Q: The target is a DUF222 domain-containing protein from Solirubrobacterales, possibly a single domain of it: MDGLQMTTPGPQHLRALERANRVRLARAELKRRIADGEVSAAEVLLSSPWEASSMAIGDVLMSQRRWGSTRCRKFLAMFRLAETKSVGSLTERQRHALAAQLDAHASIERGACRIDVAPELVSA

The starting design is an 85-residue minibinder: PTKEERVRFAENLEAALIQGKASVEDLRKARARFRAMLKEAGLEGYFPYVDKGFNQLIDMVATGKGVDAQDKRDVMKVLIKIAAQ

Predicted structure:
């Protein structure tokens, strides 16, 4: 296309728009899977599936239940990351740090909801 | 109606879309204006792709569900390249 790029409309424009729509629909499905608990946000950040690569990290995080803009902003502030940073632009170190912190959040929430905590330790 | 003016127009539209400030009516007006700029430059051959891109943007704004800023940027990337012709 380089020799004709300046003046020739063509199928590359159609393919780009079709790809954009396909990616949009795939991202919407991934967000649903996160919300339904079929996949975790931490797993998504670590594996970086093709549809997530172009997502803003804020959109991945806010797909989780009970994650609104306030929680998302506070979480990302710990890493000095903008909500608009794409998942695909994260370094491996950033991916692991984010995933570890998300796992820590899940641990804390699970602990707060524990039904059978070692009562003998507490009652003694 | 210079190339720079077309590109600036498209970049301003993208900013409005990302900020959530572009309505469906705004997009219809923008499509008409963008087509007029392209026609004046002899670039009518791009109209089918312009129309497809704007239809995707209008659908995103009208439904709102499951639409991210990046979805809008992906379409606008194509429209900005057309503007730069």
């Amino acid at each position: 296309m380089d020799g004709l790029q300046m003046t020739t409309p063509g199928p590359q424009h159609l393919r780009a728009l079709e790809r954009a729509n396909r990616v949009r629909l795939a991202r919407a499905e991934l967000k649903r899977r996160i919300a339904d608990g079929e996949v975790s946000a931490a797993e998504v950040l670590l594996s970086s599936p093709w549809e997530a690569s172009s997502m803003a990290i804020g959109d991945v995080l806010m797909s989780q239940r009970r994650w609104g803009s306030t929680r998302c902003r506070k979480f990302l502030a710990m890493f000095r990351l903008a909500e608009t940073k794409s998942v695909g632009s994260l370094t491996e170190r950033q991916r692991h740090a984010l995933a570890a912190q998300l796992d820590a959040h899940a641990s804390i929430e699970r602990g707060a909801c524990r039904i059978d905590v070692a009562p003998e330790l507490v009652s003694a | 109606p210079t190339k720079e003016e077309r590109v600036r127009f498209a970049e301003n539209l993208e900013a409005a879309l990302i900020q959530g400030k572009a309505s469906v009516e705004d997009l219809r007006k923008a499509r008409a204006r963008f087509r007029a700029m392209l026609k004046e430059a002899g670039l009518e051959g791009y109209f089918p792709y312009v129309d497809k891109g704007f239809n995707q943007l209008i659908d995103m704004v009208a439904t709102g569900k499951g639409v991210d800023a990046q979805d809008k940027r992906d379409v606008m990337k194509v429209l900005i390249k057309i503007a730069a012709q």

How does it sit?

A: All structures and binding effects here are predictions, not measurements. The binder's third and fourth helices lie along a target helix. At one end, binder Tyr46, Tyr49, Lys52 and Val78 cover a patch running from target Pro9 to Leu17. Further along, binder Asp59 pairs with target Arg24, binder Asp71 and Asp74 with target Arg27, and binder Asp68 with target Lys31.

Q: Binder Tyr46 touches target Pro9 and His13, Lys52 touches target Leu14 and Leu17, and Asp74 meets target Ala20 and Arg27. Say we engineer in p.Tyr46Leu, p.Lys52Val and p.Asp74Pro. Predicted gain, loss, or no real change?

A: A large loss, with no reliable pose. Proline probably disrupts helix 4 while removing a salt bridge, though this mutant cannot separate the edits.

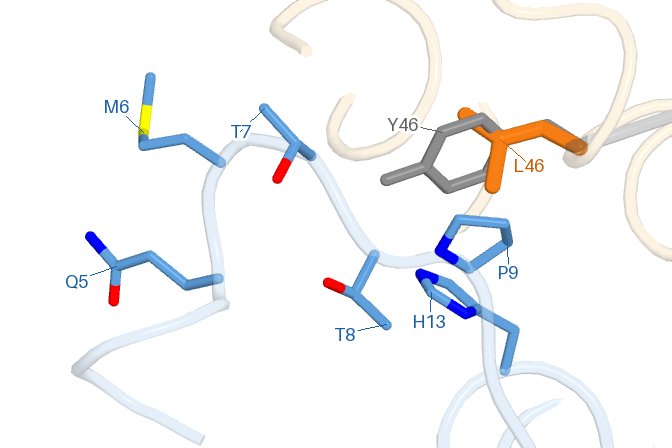
p.Tyr46Leu overlaid on the earlier pose near target Pro9 and His13, with the old side chain gray, the new orange and target residues blue. Throughout, dashed lines are the polar contacts of just the one model drawn; the discussion ignores those that don't recur across predictions.

Q: Binder Val78, in helix 4, rests on target Ala16 and Leu17. What would you anticipate from p.Val78Ile?

A: Essentially no predicted change. Isoleucine covers the same residues, so the extra carbon seems tolerated. Binder Gln70 and Asp74 lose their packing against target Ser54 and Ala20, respectively.

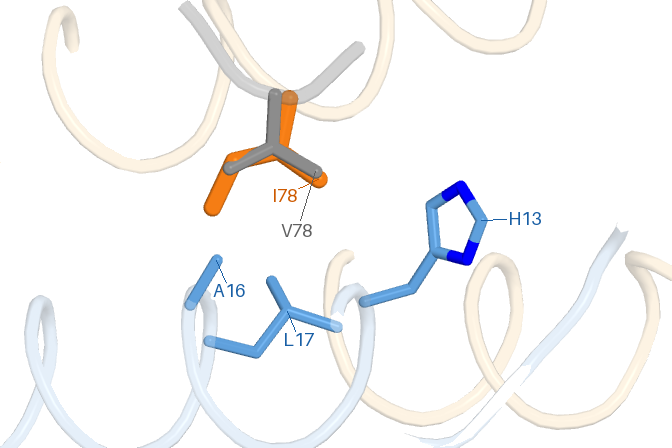
p.Val78Ile beside target His13, Ala16 and Leu17.

Q: Binder Thr2, in a loop, and Phe47, in helix 3, make no lasting target contact. Does combining p.Thr2Ser and p.Phe47Leu with p.Val78Ile improve or worsen predicted binding?

A: Neither; it looks neutral. The serine and leucine also stay off the target, and isoleucine packs as before.

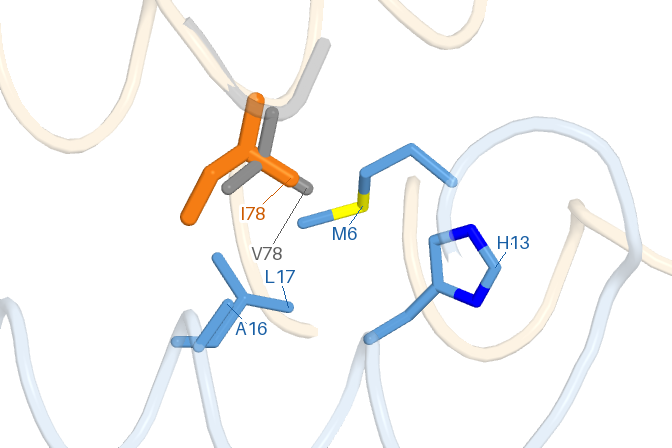
p.Val78Ile with target Met6, His13, Ala16 and Leu17.

Q: Binder Asp59 pairs with target Arg24, Arg73 has no steady partner, and Val75 grazes target Leu17 and Ala20. Say we introduce p.Asp59Asn, p.Arg73His and p.Val75Ile. Gain, loss, or no real change?

A: A large predicted loss, leaving the binder's placement uncertain. Losing the salt bridge or crowding position 75 could be responsible.

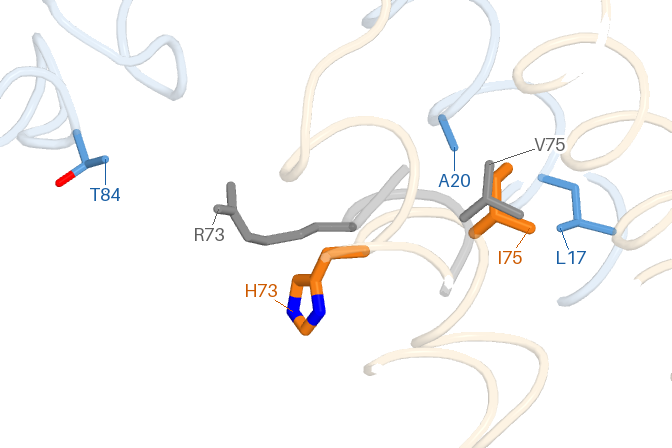
p.Val75Ile and p.Arg73His with target Leu17, Ala20 and Thr84.

Q: Binder Gln56, in helix 3, hydrogen-bonds to the backbone of target Leu17. What would you expect from p.Gln56Met?

A: Essentially no change in computed binding. Methionine lies against target Leu17, Ala20 and Asn21, perhaps making up for the hydrogen bond with packing.

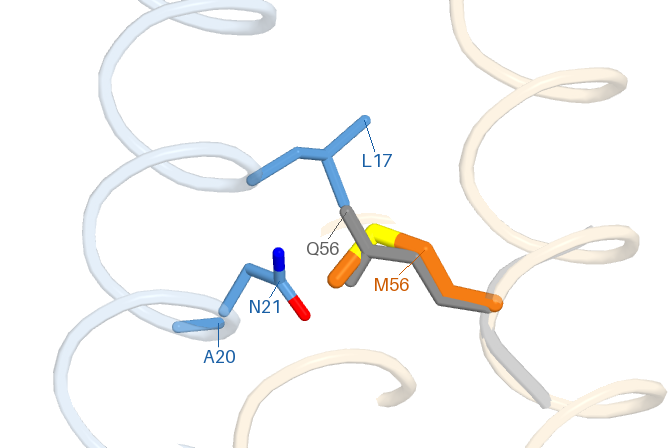
p.Gln56Met beside target Leu17, Ala20 and Asn21.

Q: Binder Gly66, in a loop, hydrogen-bonds through its backbone to target Lys31; Gln70 touches target Arg27 and Ser54, and Val78 target Ala16 and Leu17. Do p.Gly66Trp, p.Gln70Asn and p.Val78Ile improve or worsen binding?

A: They improve predicted binding, and this mutant replaces the start as the incumbent, the design that further edits build on. Tryptophan keeps the backbone bond and spreads over target Ala28, Lys31, Arg32 and Ala35, while asparagine hydrogen-bonds to the backbone of target Ser54. Isoleucine alone looks neutral, so one or both of the others probably supply the gain.

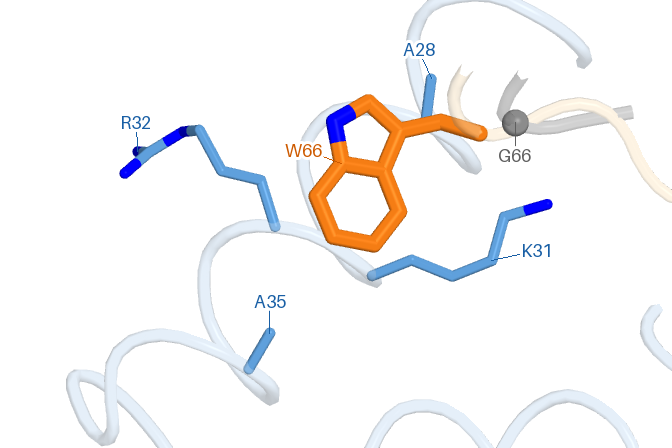
p.Gly66Trp with target Ala28, Lys31, Arg32 and Ala35.

Q: Binder Gly53 grazes target Leu17, Asn70 bonds to target Ser54, and Asp74 pairs with target Arg27. Say we make p.Gly53Asp, p.Asn70Tyr and p.Asp74Lys. Gain, loss, or no real change?

A: A large predicted loss, without a dependable pose. Lysine facing arginine would turn attraction into repulsion, though the other edits may contribute.

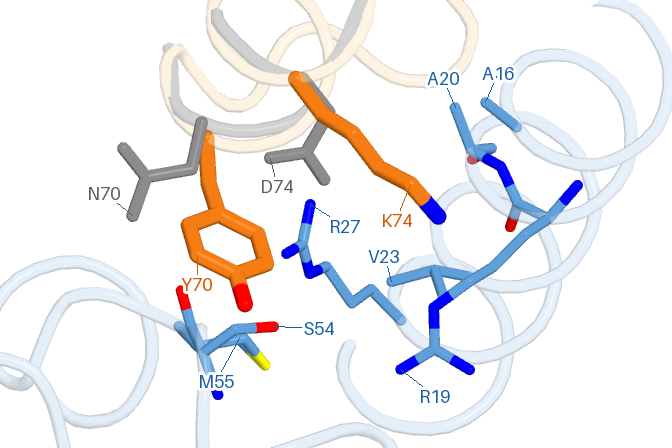
p.Asn70Tyr and p.Asp74Lys overlaid on the earlier pose near target Ala20, Arg27 and Ser54.

Q: Binder Asp59, in helix 3, forms a salt bridge with target Arg24. What would you anticipate from p.Asp59Glu?

A: A predicted improvement, and it joins the incumbent. Glutamate makes the same bridge, and its extra reach may allow better geometry.

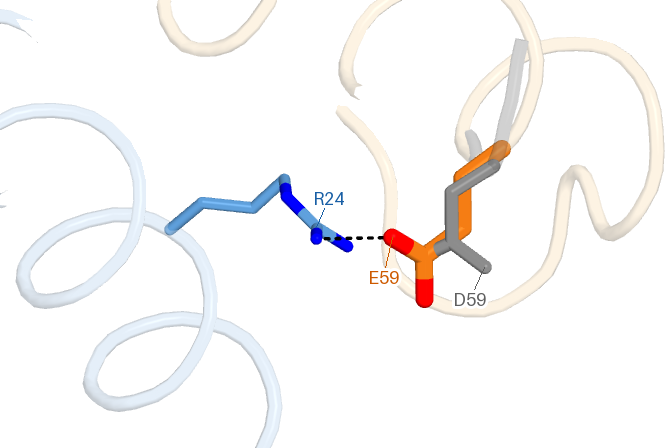
p.Asp59Glu beside target Arg24.

Q: With binder Glu59 now holding target Arg24, does p.Glu59His improve or worsen binding?

A: It sharply worsens predicted binding, and no clear pose emerges. Histidine lacks the negative charge that this arginine apparently favors.

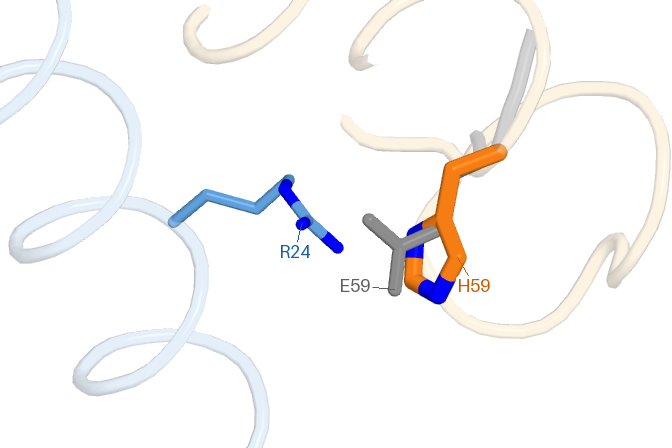
p.Glu59His overlaid on the earlier pose beside target Arg24.

Q: Binder Gln56 meets target Leu17 and Asn21, Val75 grazes target Leu17 and Ala20, and Ile82 brushes target His13. Say we try p.Gln56Asn, p.Val75Tyr and p.Ile82Ser. Gain, loss, or no real change?

A: A large predicted loss, with the docking unresolved. Tyrosine may be too bulky, or asparagine too short to reach the target backbone.

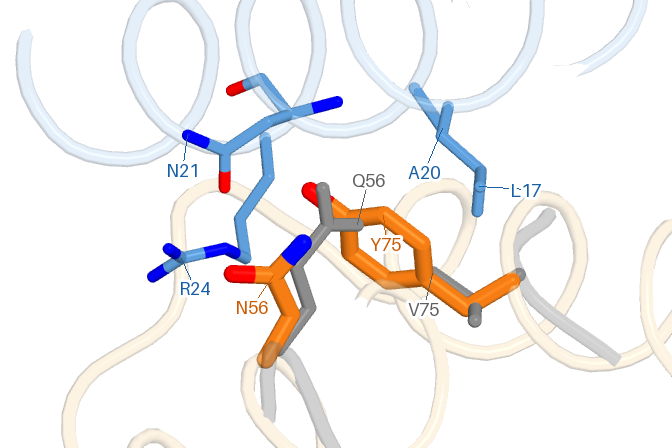
p.Gln56Asn and p.Val75Tyr overlaid on the earlier pose near target Leu17, Ala20 and Asn21.

Q: Binder Asp68, in the loop, pairs with target Lys31 but sits near the target's own Asp59. What would you expect from p.Asp68Asn with p.Gln56Met and p.Val75Ser, both at positions touching target Leu17?

A: A steep predicted decline, with no trustworthy pose. Methionine alone looks neutral in the starting design, so suspicion falls on the lost charge or the small, polar serine.

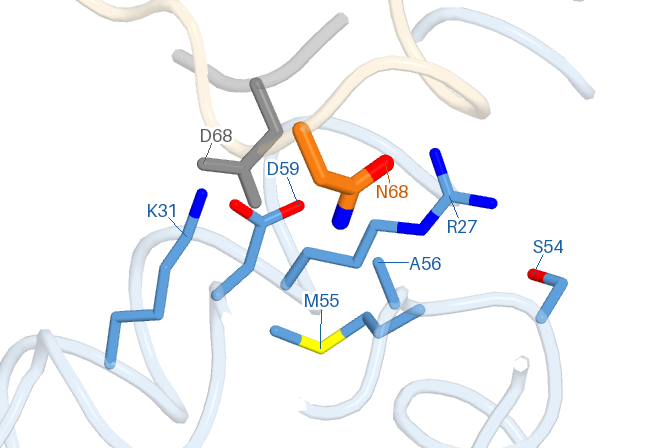
p.Asp68Asn near target Arg27, Lys31 and Asp59.

Q: Binder Val75, in helix 4, lightly touches target Leu17 and Ala20. Does p.Val75Ala alone improve or worsen binding?

A: It greatly worsens modelled binding. The binder sits differently, with alanine just brushing target Asn21. Valine's light contacts don't explain this; it may help position the helices.

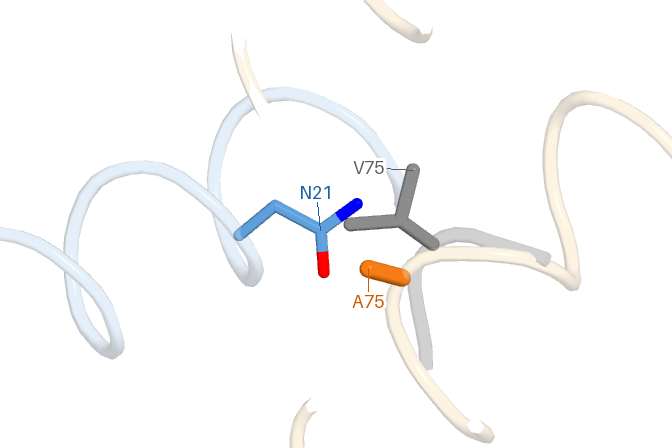
p.Val75Ala near target Asn21, with the earlier binder overlaid on the mutant's pose.

Q: Binder Asp74 pairs with target Arg27. Say we engineer in p.Asp74Asn. Gain, loss, or no real change?

A: A large predicted loss, with no settled placement. Asparagine keeps the size but drops the charge, suggesting that the salt bridge matters, consistent with the proline and lysine mutants.

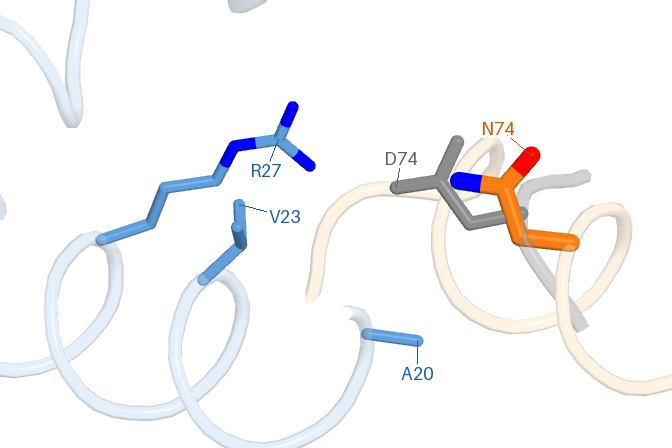
p.Asp74Asn beside target Ala20, Val23 and Arg27.

Q: Binder Tyr49 covers target Pro9, Gly10, His13 and Leu14, hydrogen-bonding to that glycine's backbone. Binder Lys52 lies on target Leu14 and Leu17, and Asp68 pairs with target Lys31. What would you anticipate from p.Tyr49Glu, p.Lys52Arg and p.Asp68Thr?

A: A steep predicted decline. Glutamate retains only target His13 and Leu14, arginine only target Leu17, and threonine makes no salt bridge. Both ends of the interface probably suffer.

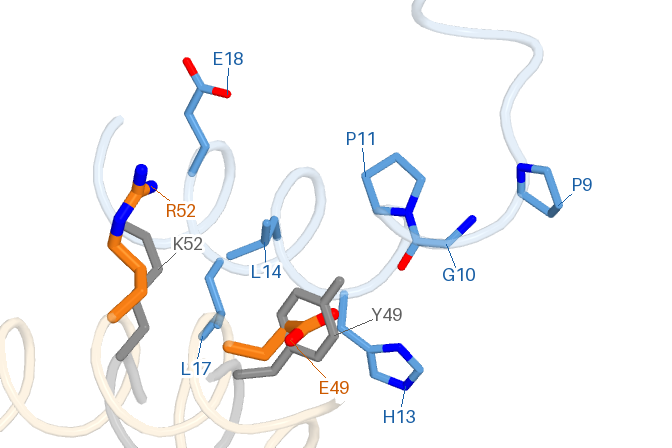
p.Tyr49Glu and p.Lys52Arg near target His13, Leu14 and Leu17.

Q: Binder Ile78 rests on target Ala16 and Leu17. Does p.Ile78Leu improve or worsen binding?

A: It greatly worsens predicted binding, leaving the pose in doubt. Valine and isoleucine both branch next to the backbone and leucine does not, so shape may matter as much as hydrophobicity.

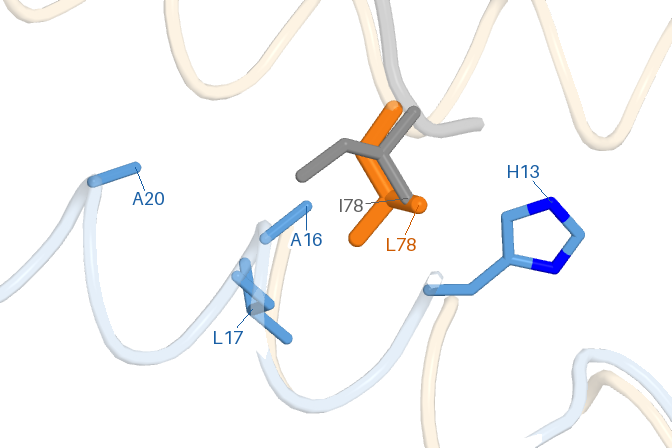
p.Ile78Leu beside target His13, Ala16, Leu17 and Ala20.

Q: Binder Tyr49 holds the patch around target Gly10 and His13. Say we make p.Tyr49Asn alone. Gain, loss, or no real change?

A: A predicted loss. Asparagine only skims the patch, probably being too small to replace the ring. Binder Ile78 gains contact with target His13 as binder Tyr46 loses it, and binder Asn70 loses its bond to target Ser54.

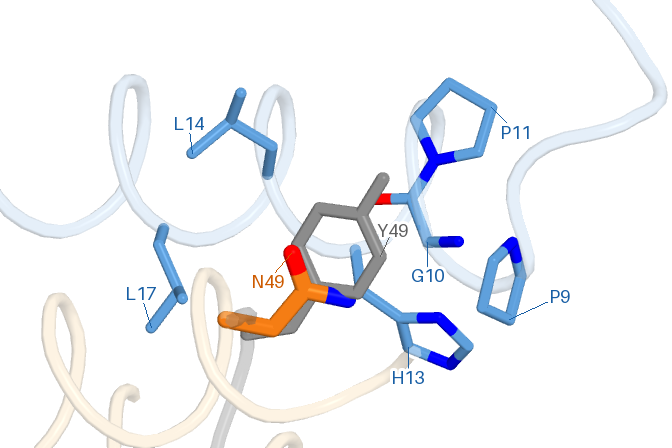
p.Tyr49Asn near target Gly10, His13, Leu14 and Leu17.

Q: Binder Gly45 grazes target Pro9, Tyr46 covers target Thr8, Pro9 and His13, and Glu59 pairs with target Arg24. What would you expect from p.Gly45Glu, p.Tyr46Leu and p.Glu59Leu?

A: A steep predicted decline, with no convincing pose. Removing the acid at 59 could suffice, judging by histidine there, so the other edits' effects remain unclear.

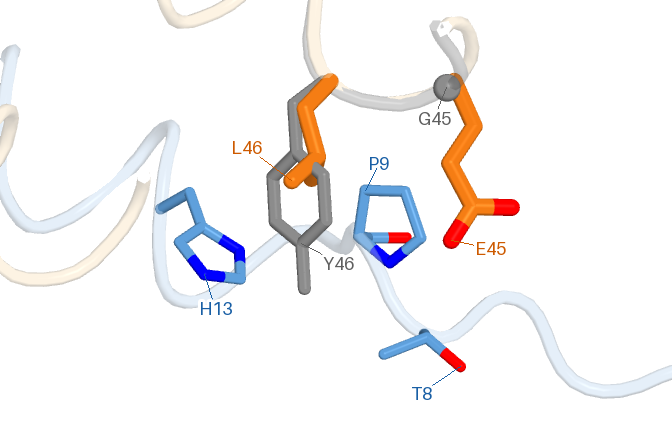
p.Tyr46Leu and p.Gly45Glu overlaid on the earlier pose near target Thr8, Pro9 and His13.

Q: Binder Tyr49, Glu59 and Asp68 make polar contacts with target Gly10, Arg24 and Lys31, respectively. Do p.Tyr49Phe, p.Glu59Gln and p.Asp68Glu improve or worsen binding?

A: They sharply worsen computed binding. Phenylalanine keeps the packing but loses the hydrogen bond, and glutamine trades a salt bridge for a hydrogen bond. Glutamate bridges target Arg27 and Lys31, still near target Asp59. The added bridge apparently cannot rescue this combination.

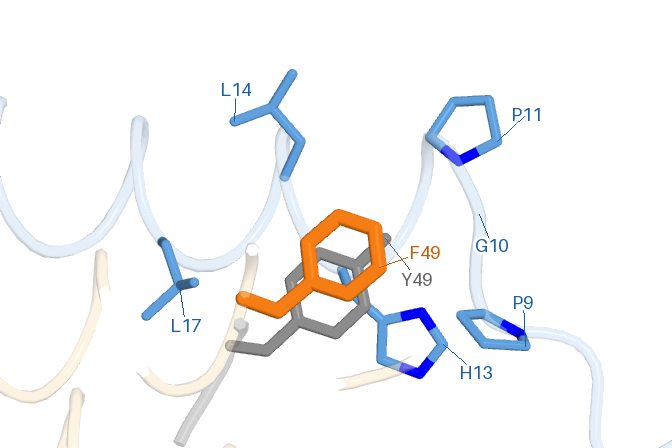
p.Tyr49Phe near target Pro9, Gly10, His13 and Leu14.

Q: Binder Lys52 lies against target Leu14 and Leu17. Say we introduce p.Lys52Val alone. Gain, loss, or no real change?

A: No real predicted change, so the incumbent stays. Valine touches both leucines, suggesting that lysine contributes its hydrocarbon stem more than its charge.

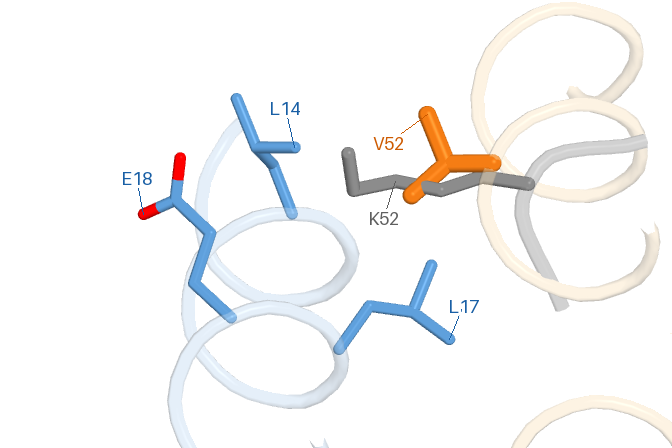
p.Lys52Val beside target Leu14, Leu17 and Glu18.

Q: Which design comes out best overall?

A: The incumbent carrying p.Asp59Glu, p.Gly66Trp, p.Gln70Asn and p.Val78Ile, with a confidently modelled interface and far better predicted binding than the start: PTKEERVRFAENLEAALIQGKASVEDLRKARARFRAMLKEAGLEGYFPYVDKGFNQLIEMVATGKWVDANDKRDVMKILIKIAAQ

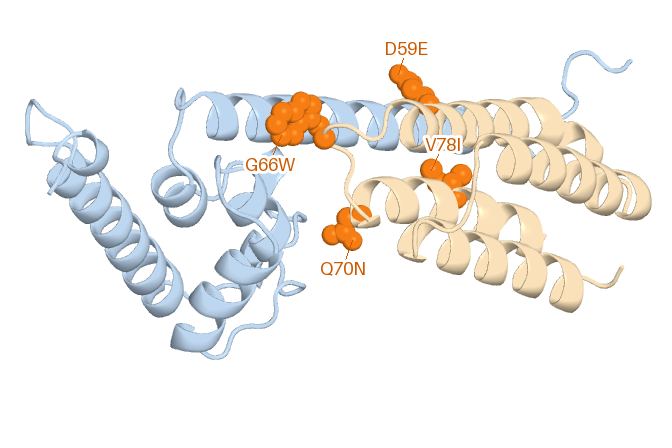
The final complex, target pale blue and binder pale orange, with side chains that differ from the start as orange spheres.

Q: What does this target want from a binder?

A: The predictions favor acids facing the target's basic stretch. The clearest cases are binder position 59, preferably glutamate, against target Arg24, and binder Asp74 against target Arg27. Binder Asp68 and Asp71 add salt bridges, though neither is tested alone.

Toward the start of the target helix, they favor binder Tyr49, with Tyr46 packing nearby, valine at 75, and valine or isoleucine at 78. At the opposite end, binder Trp66 and Asn70 are favored as part of a combined change. Binder positions 52 and 56 look more forgiving, accepting valine and methionine, respectively.

The predictions argue against removing the charge at binder 59 or 74, shrinking 49 or 75, and putting leucine at 78, however conservative some of those swaps appear.